The target was a helix-turn-helix protein from Eubacteriales.

Target sequence: MSENTNRVLLRMQELLAERDWSIYKLAKESDIPYSSVNNIFIRNTCPTIVSLEKICKGFDVTLSEFFSYDTPIKQRTDLSTKERKIIHKYRELPRNDKKILEAYLDGLLKK

Starting antibody Fv, with its heavy chain (HC) and light chain (LC) each numbered sequentially: VH: QVQLKESGPGILQPSQTLSLTCSFSGFSNELAARFSSWIRQPSGKGLEWLAHIFLYGLKTYNPSLKSRLKISKDTSNNQVFLKITSVDTADTATYYCVQGEGEYWGQGTSVTVSS VL: DIVLTQSPGSLAVSLGQRATISCRASESYNEGYPDEFHWYQQKPGQPPKLLIYRHSNRASGIPDRFSGSGSRTDFTLTINPVEADDVATYYCQQHFRDRLTFGAGTKLEIK

The predicted pose of the binder on its target:
């Protein structure tokens, strides 16, 4: 890595790769104009804090999870293999379908 | 001064794989922070974008050609590559390497796919 | 599917007169941001050369007689006054939704 590595941009690319998303998809999910997100990548810049909060919401991660560069997802907690598979499936769901699954789980737990 | 130099096979047969290399020279650290594109132009015709690759390796392809395209780079040697599989005569064109938002263009390399 | 329509396809102008070239995107993309449009000049036997970036900004070394304007889906390149050195083909280009799209080109000739 060079001394001028843009770690925020690198992390954004990692999260795009995990989701097989395009920049256009990220812009839609973050409610940010396409040109604004694309220019971060073209110009190798750092987004504003406001933009980064929107980007994190688009990725469905917290700021803490965004900045966890060195923590593999599989080693973050004491999760079984089965639990990790469920989490991966959840992350692939569209946002509305995530809400439906959460409601279903709450129902099974009699909440 | 930044210079871009494309190299390729010149002439190919149908069904072969076209391999192109773009080499950068005279660049600065700011150039390394940009993205690279491949664009082609058949003789006497317009420009067609093929692919681009961003600083950290994110790639985007022309959807009509995506199944045949592979872009990559070697940052340590300041090179960007393009492969086009299963070529035919429609792939005959001048191929350009482009850096940034169009600020730097190579001279182009002529590729002919002869039957 | 974005199509850039350039008009006219060819243009013959007397030295010292004004040349106007239009570029229109096929759909309105309610982006409030004109970052996405660029103009290129291509002389015979040469690669394209950036003239105007982000619809209205002259690239380095481009004389004042080249100007760009427009918004939304309608963009214009103006050359005033036209000089002999301006004989070339002119292309508009848009970078939107993860794609670079070029117009078909406009050939400028001197009468």

Every structure and effect described here was predicted by computation, and none was confirmed by experiment.

## Step 1: HC E101Y

HC E101Y, in CDR-H3, decreased predicted affinity relative to the starting design, which remained the incumbent. The glutamate had rested against target Ile42, whereas the tyrosine only grazed Asn39, Ile42 and Arg43. LC His95 gained a hydrogen bond to target Asn38, but LC Asp98 lost one to target Tyr34. An acidic side chain may suit the surroundings of target Arg43 better than a bulky ring.

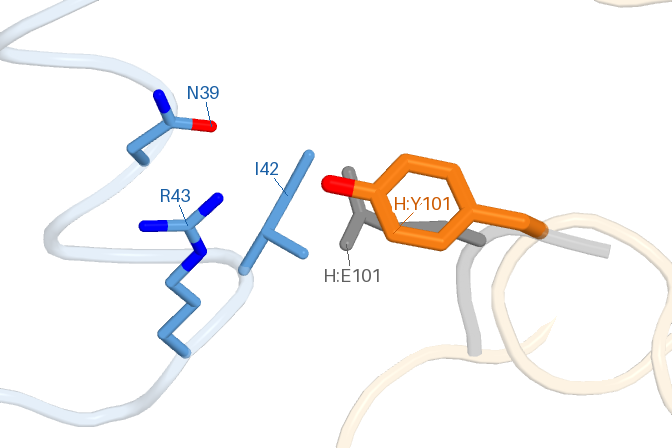
HC E101Y near target Asn39, Ile42 and Arg43, with the old side chain gray, the new one orange and target residues blue. Dashes in these pictures mark polar contacts in a single prediction; only those that persist from model to model count as bonds in the text.

## Step 2: HC G57L/LC E31W

Combining HC G57L in CDR-H2 with LC E31W in CDR-L1 decreased predicted affinity sharply. HC Gly57 had lightly touched target Gln13, while LC Glu31 had lain against target Pro33 and Tyr34, hydrogen bonding to the latter's backbone. The variant could not be placed reliably on the target. Either larger side chain might have been hard to accommodate, but their effects could not be separated.

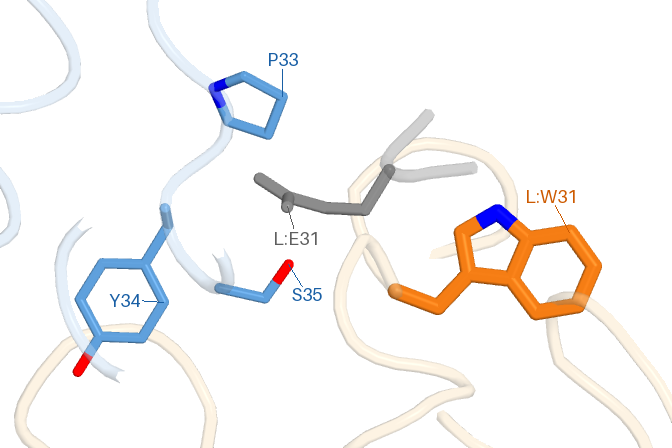
LC E31W, with the variant laid onto the earlier pose beside target Pro33, Tyr34 and Ser35.

## Step 3: LC E36N

With LC E36N in CDR-L1, predicted affinity increased, and the variant became the incumbent. The glutamate had simply leaned on target Ser35, while the shorter, neutral asparagine formed a hydrogen bond with target Asn39. LC His95 also gained a hydrogen bond to target Asn38, and HC Arg34 settled against target Ile42 and Arg43. An amide can both donate and accept hydrogen bonds, which plausibly suited this polar stretch of helix.

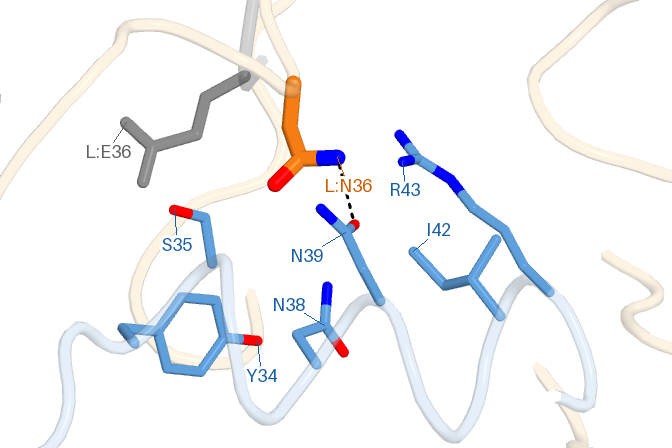
LC E36N among target residues including Ser35, Asn38 and Asn39.

## Step 4: LC R97I

Predicted affinity decreased with LC R97I in CDR-L3. The arginine had lain against target Tyr24. The isoleucine instead met target Ile23, Phe41 and Ile42, and its backbone hydrogen bonded to Asn38. Meanwhile, HC Phe54 lost target Ile23, and HC Arg34 lost target Ile42 and Arg43. The new side chain may have competed for a hydrophobic patch that the heavy chain already covered.

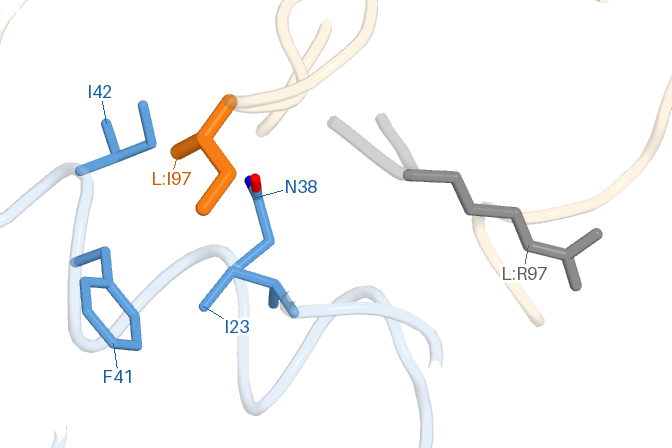
LC R97I, with the old binder laid onto the new pose near target Ile23, Asn38, Phe41 and Ile42.

## Step 5: HC Y56Q

The CDR-H2 mutation HC Y56Q caused a large decrease in predicted affinity. The tyrosine had spanned target Thr5, Asn6, Leu9 and Leu10 and hydrogen bonded to the Asn6 backbone. Glutamine kept both leucine contacts and found a hydrogen bond to target Asn44, but no longer reached Thr5 or Asn6. That new bond apparently could not replace a broad ring with a polar tip.

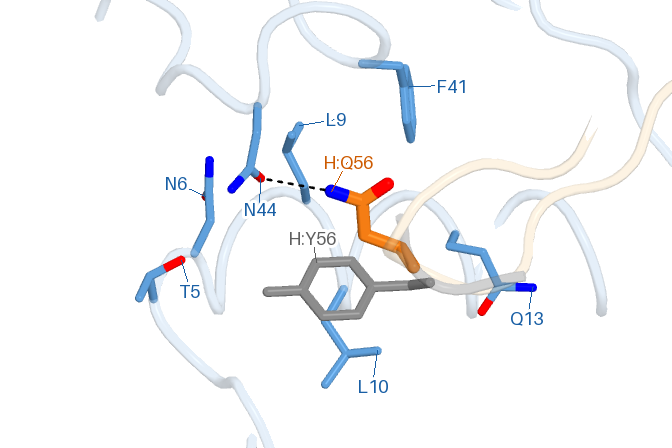
HC Y56Q with target residues including Thr5, Asn6, Leu9, Leu10 and Asn44.

## Step 6: HC G57A

Adding a methyl group to CDR-H2 through HC G57A decreased predicted affinity. Both glycine and alanine only brushed target Gln13, but the neighbors changed: HC Leu55 lost its contact with target Asn44, and HC Tyr56 lost its backbone hydrogen bond to Gln13. Glycine may permit a loop shape that larger residues disfavor, which would also fit the result with leucine in step 2.

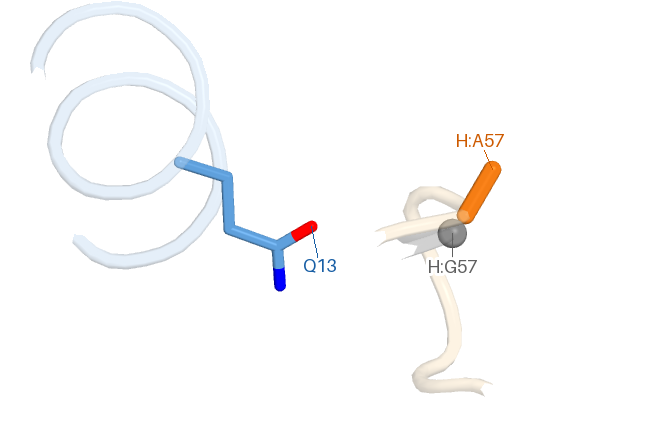
HC G57A beside target Gln13.

## Step 7: HC L55S

In the same loop, HC L55S decreased predicted affinity. Leucine had sat against target Asn44, which the smaller serine scarcely reached. New backbone hydrogen bonds, from HC Ala33 to target Asn44 and from HC Gly57 to target Gln13, did not compensate, and HC Arg34 lost target Ile42. The bulk of leucine probably helped seat the loop.

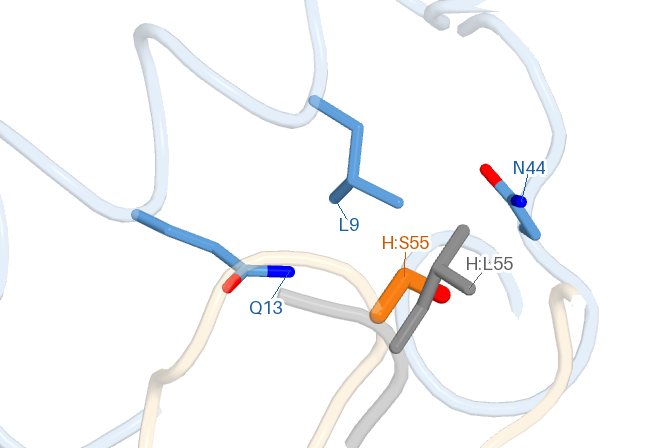
HC L55S near target Leu9, Gln13 and Asn44.

## Step 8: LC R97Y

When LC R97Y was introduced into CDR-L3, predicted affinity decreased steeply. Tyrosine touched target Tyr24 just as arginine had, so the local contact did not explain the result. Farther away, HC Arg34 lost target Ile42 and Arg43, as in step 4, and HC Tyr56 lost its backbone hydrogen bond to target Gln13. Arginine's charge or flexibility may have helped keep both chains in position.

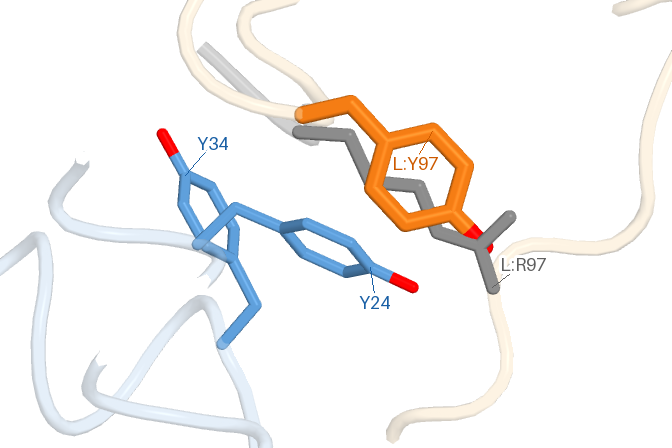
LC R97Y beside target Tyr24 and Tyr34.

## Step 9: LC F96V

LC F96V, also in CDR-L3, left predicted affinity about the same and was not carried forward. Phenylalanine had pressed against target Tyr34, whereas valine made only a glancing contact. LC Glu31 lost target Pro33, while LC Arg54 gained contact with target Arg43. The aromatic ring seemed dispensable in this setting, despite sitting in the interface.

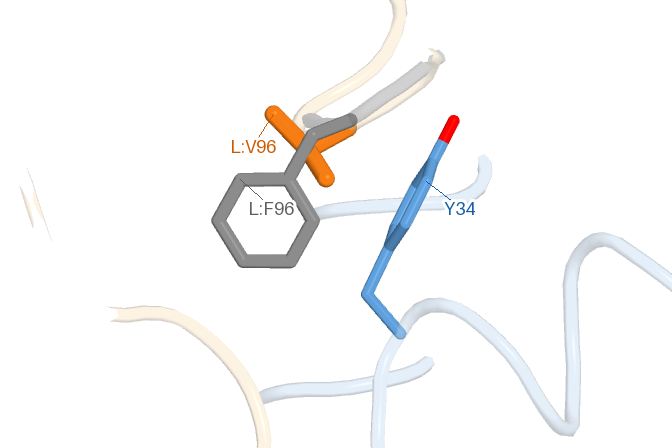
LC F96V next to target Tyr34.

## Step 10: LC Y33W

Predicted affinity was essentially unchanged by LC Y33W in CDR-L1, so the incumbent stayed. Tyrosine had skimmed target Ser35, and tryptophan formed a hydrogen bond to that residue through its backbone. Since the bond did not involve the larger ring, the extra aromatic surface probably went unused.

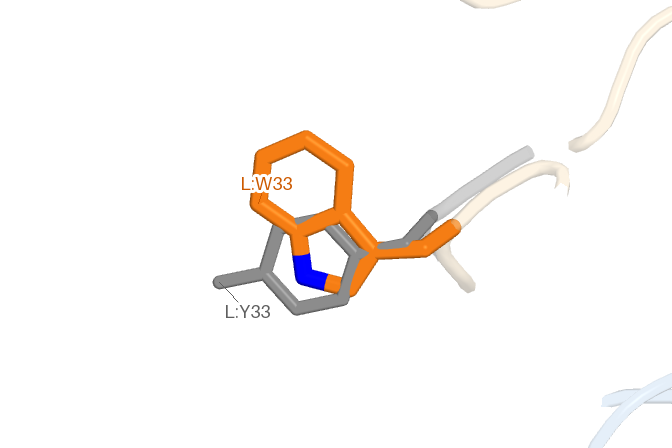
LC Y33W, with no target residue close enough to be drawn.

## Step 11: HC F54L/LC R97P

Together, HC F54L in CDR-H2 and LC R97P in CDR-L3 greatly decreased predicted affinity. HC Phe54 had covered target Ile23, Phe41 and Ile42, but leucine retained only Phe41. At LC position 97, contact shifted from target Tyr24 to that same patch and Asn38, and LC His95 lost its hydrogen bond to Asn38. The shift resembled step 4, although either the missing ring or the rigid proline could have driven the decrease.

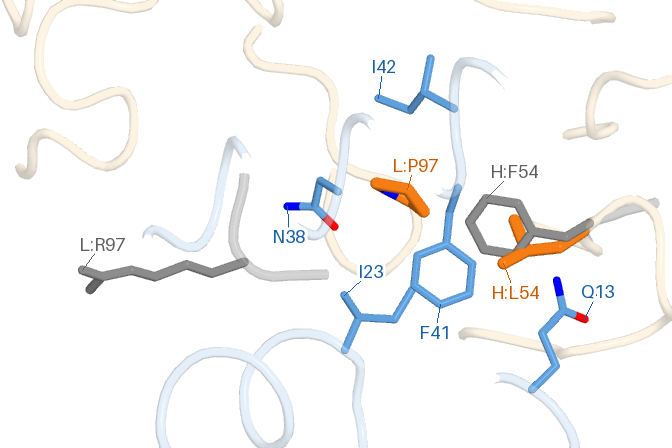
HC F54L/LC R97P, with the old binder laid onto the new pose near target Ile23, Asn38, Phe41 and Ile42.

## Step 12: LC E31D

Shortening a CDR-L1 side chain with LC E31D made no clear difference to predicted affinity, and the mutation was not kept. Aspartate preserved the contact with target Pro33 and exchanged a hydrogen bond to the Tyr34 backbone for bonds to the backbone and side chain of Ser35. On this polar surface, the two arrangements appeared roughly equivalent.

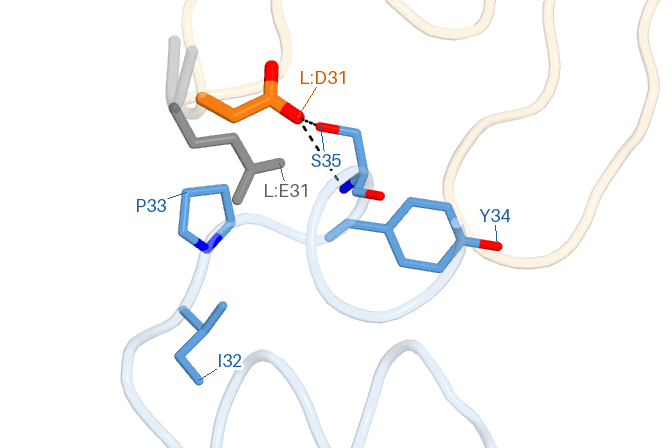
LC E31D alongside target Ile32, Pro33, Tyr34 and Ser35.

## Step 13: LC D35E/LC F96Y

Pairing LC D35E in CDR-L1 with LC F96Y in CDR-L3 left predicted affinity level and the incumbent in place. LC Asp35 had formed a hydrogen bond with target Asn39 and a salt bridge with Arg43, and glutamate lost both. The tyrosine kept the aromatic contact with target Tyr34. Either those polar bonds contributed little, as can happen when water competes for them, or the two mutations offset each other.

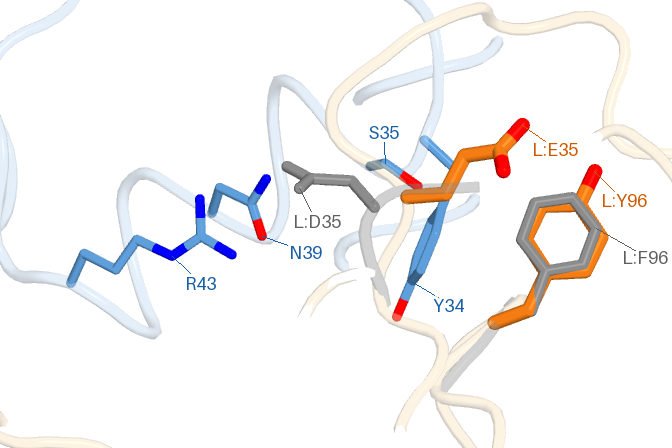
LC D35E/LC F96Y with target Tyr34, Ser35, Asn39 and Arg43.

## Step 14: LC Y29D/LC E31L

The CDR-L1 pair LC Y29D/LC E31L increased predicted affinity, and both mutations joined the incumbent. LC Tyr29 had made no lasting contact, but aspartate reached target Pro33 and hydrogen bonded to the Tyr34 backbone. It thus took over the bond from LC Glu31, whose leucine replacement stayed against Pro33. Target Tyr34 lies at the start of a helix, where exposed backbone amides often welcome a carboxylate, and leucine plausibly suited the nonpolar proline ring. This step alone could not divide the credit.

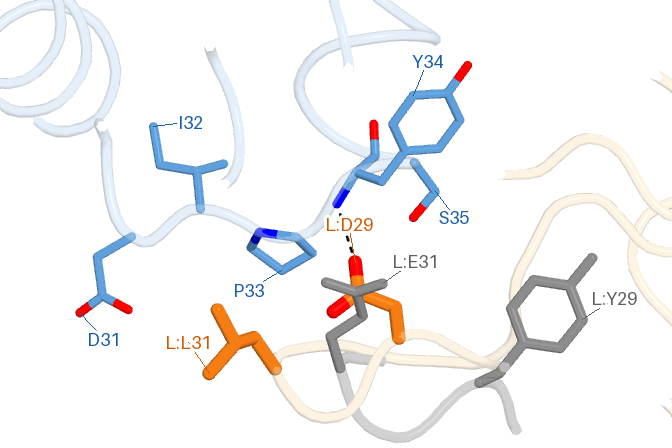
LC Y29D/LC E31L beside the target segment from Asp31 to Ser35.

## Step 15: LC D29Y

LC D29Y, which restored the tyrosine while keeping LC Leu31, decreased predicted affinity. Position 29 lost both its contact with target Pro33 and its hydrogen bond to the Tyr34 backbone. LC Leu31 also left Pro33, and LC Asn30 took its place. This reversion isolated a contribution from LC Asp29, though it did not establish whether the leucine was needed.

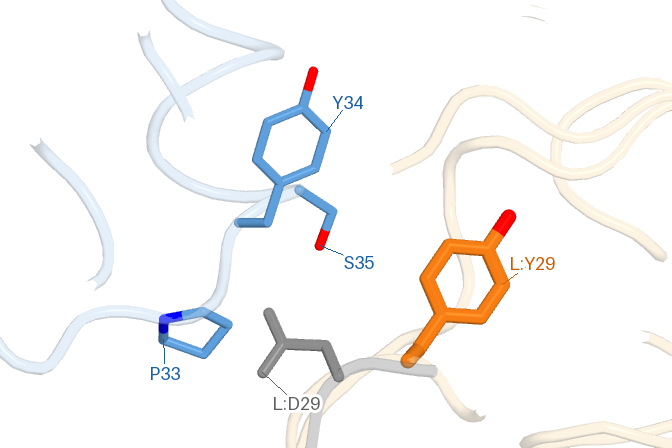
LC D29Y near target Pro33, Tyr34 and Ser35.

## Step 16: HC F35S/LC D29G

With HC F35S in CDR-H1 and LC D29G in CDR-L1, predicted affinity decreased markedly. HC Phe35 had rested on target Ile42, and LC Asp29 had engaged target Pro33 and Tyr34. No dependable binding arrangement emerged, so the new contacts were unknown. Removing a hydrophobic contact and a polar anchor together may have loosened both chains, but neither mutation was tested alone.

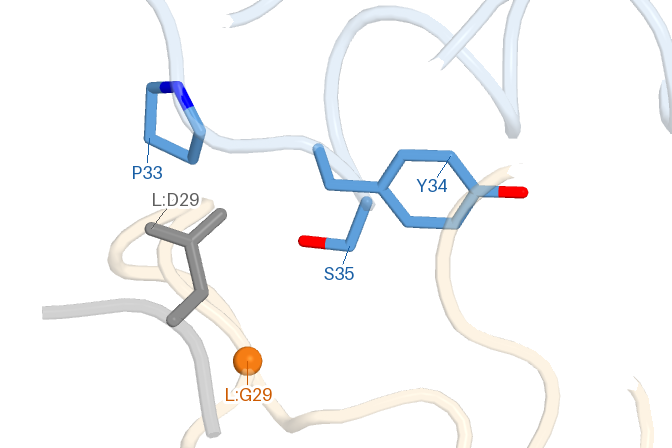
LC D29G, with the variant laid onto the earlier pose beside target Pro33, Tyr34 and Ser35.

## Step 17: LC P34Q

Predicted affinity held steady after LC P34Q in CDR-L1, and the incumbent was retained. Neither proline nor glutamine touched the target consistently. LC Asp29 gained a hydrogen bond to target Ser35 without evident benefit. The loop apparently did not depend on proline's rigidity at this position.

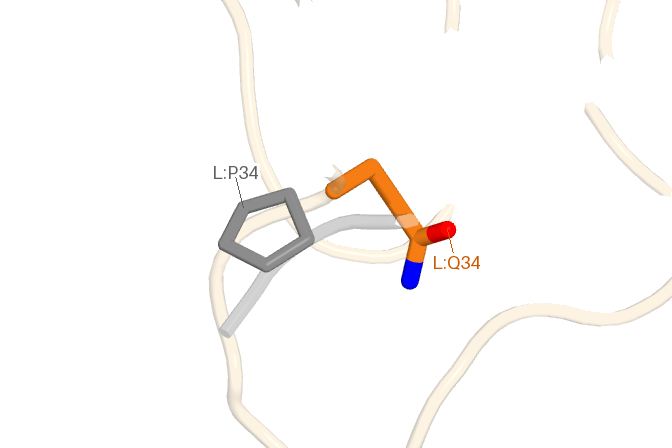
LC P34Q, with no target residue near enough to appear.

## Step 18: HC T60Y

HC T60Y, in CDR-H2, increased predicted affinity and gave a new incumbent. Threonine had made no stable contact, whereas tyrosine lay against target Ser22 and Ile23 and hydrogen bonded to the Ile23 backbone. The longer side chain probably extended the heavy chain's coverage of the hydrophobic patch, offering a ring for nonpolar contact and a hydroxyl for the backbone.

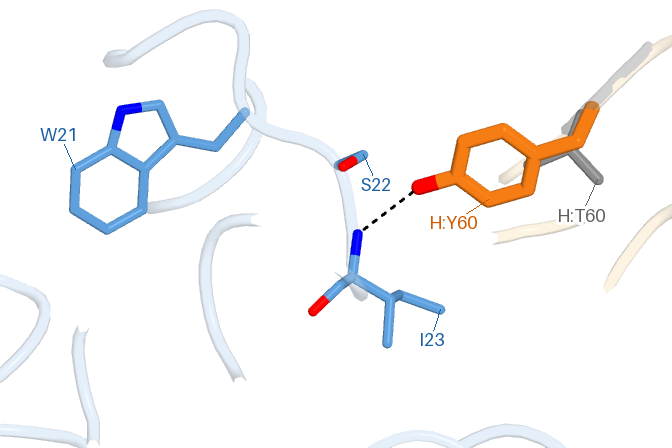
HC T60Y beside target Trp21, Ser22 and Ile23.

## The resulting design

The best design carried HC T60Y/LC Y29D/LC E31L/LC E36N, and its predicted affinity was greatly increased over the start, with a confidently modelled interface.

Final sequence: VH: QVQLKESGPGILQPSQTLSLTCSFSGFSNELAARFSSWIRQPSGKGLEWLAHIFLYGLKYYNPSLKSRLKISKDTSNNQVFLKITSVDTADTATYYCVQGEGEYWGQGTSVTVSS VL: DIVLTQSPGSLAVSLGQRATISCRASESDNLGYPDNFHWYQQKPGQPPKLLIYRHSNRASGIPDRFSGSGSRTDFTLTINPVEADDVATYYCQQHFRDRLTFGAGTKLEIK

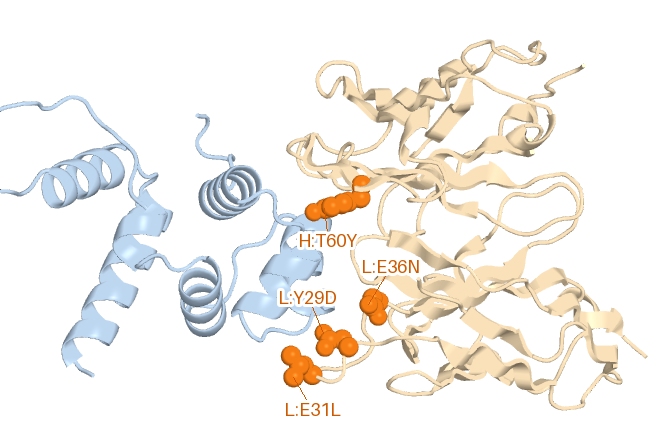
The whole final complex, with the target pale blue, the binder pale orange and side chains that differ from the start as orange spheres.

## What this target wants from a binder

The predictions favored large hydrophobic side chains over target Ile23, Phe41 and Ile42, supplied by HC Phe35, Phe54 and Leu58, although none of these was mutated alone. Around that patch, they favored tyrosines that combined ring contacts with a hydrogen bond to the target backbone: HC Tyr56 at target Asn6, Leu9 and Leu10, and HC Tyr60 at target Ser22 and Ile23.

On the light chain, they favored short polar side chains, with LC Asp29 at the backbone of target Tyr34 and an asparagine at LC position 36. That asparagine bonded to target Asn39 when introduced, though the bond was not among the final contacts. LC positions 33, 34, 35 and 96 tolerated the mutations tried.

The predictions argued against shrinking HC Leu55 or Tyr56, enlarging HC Gly57, or putting tyrosine in place of HC Glu101, which ended in a salt bridge with target Arg43. They also disfavored every replacement tried for LC Arg97, beside target Tyr24, including those that reached hydrophobic surface already covered by the heavy chain.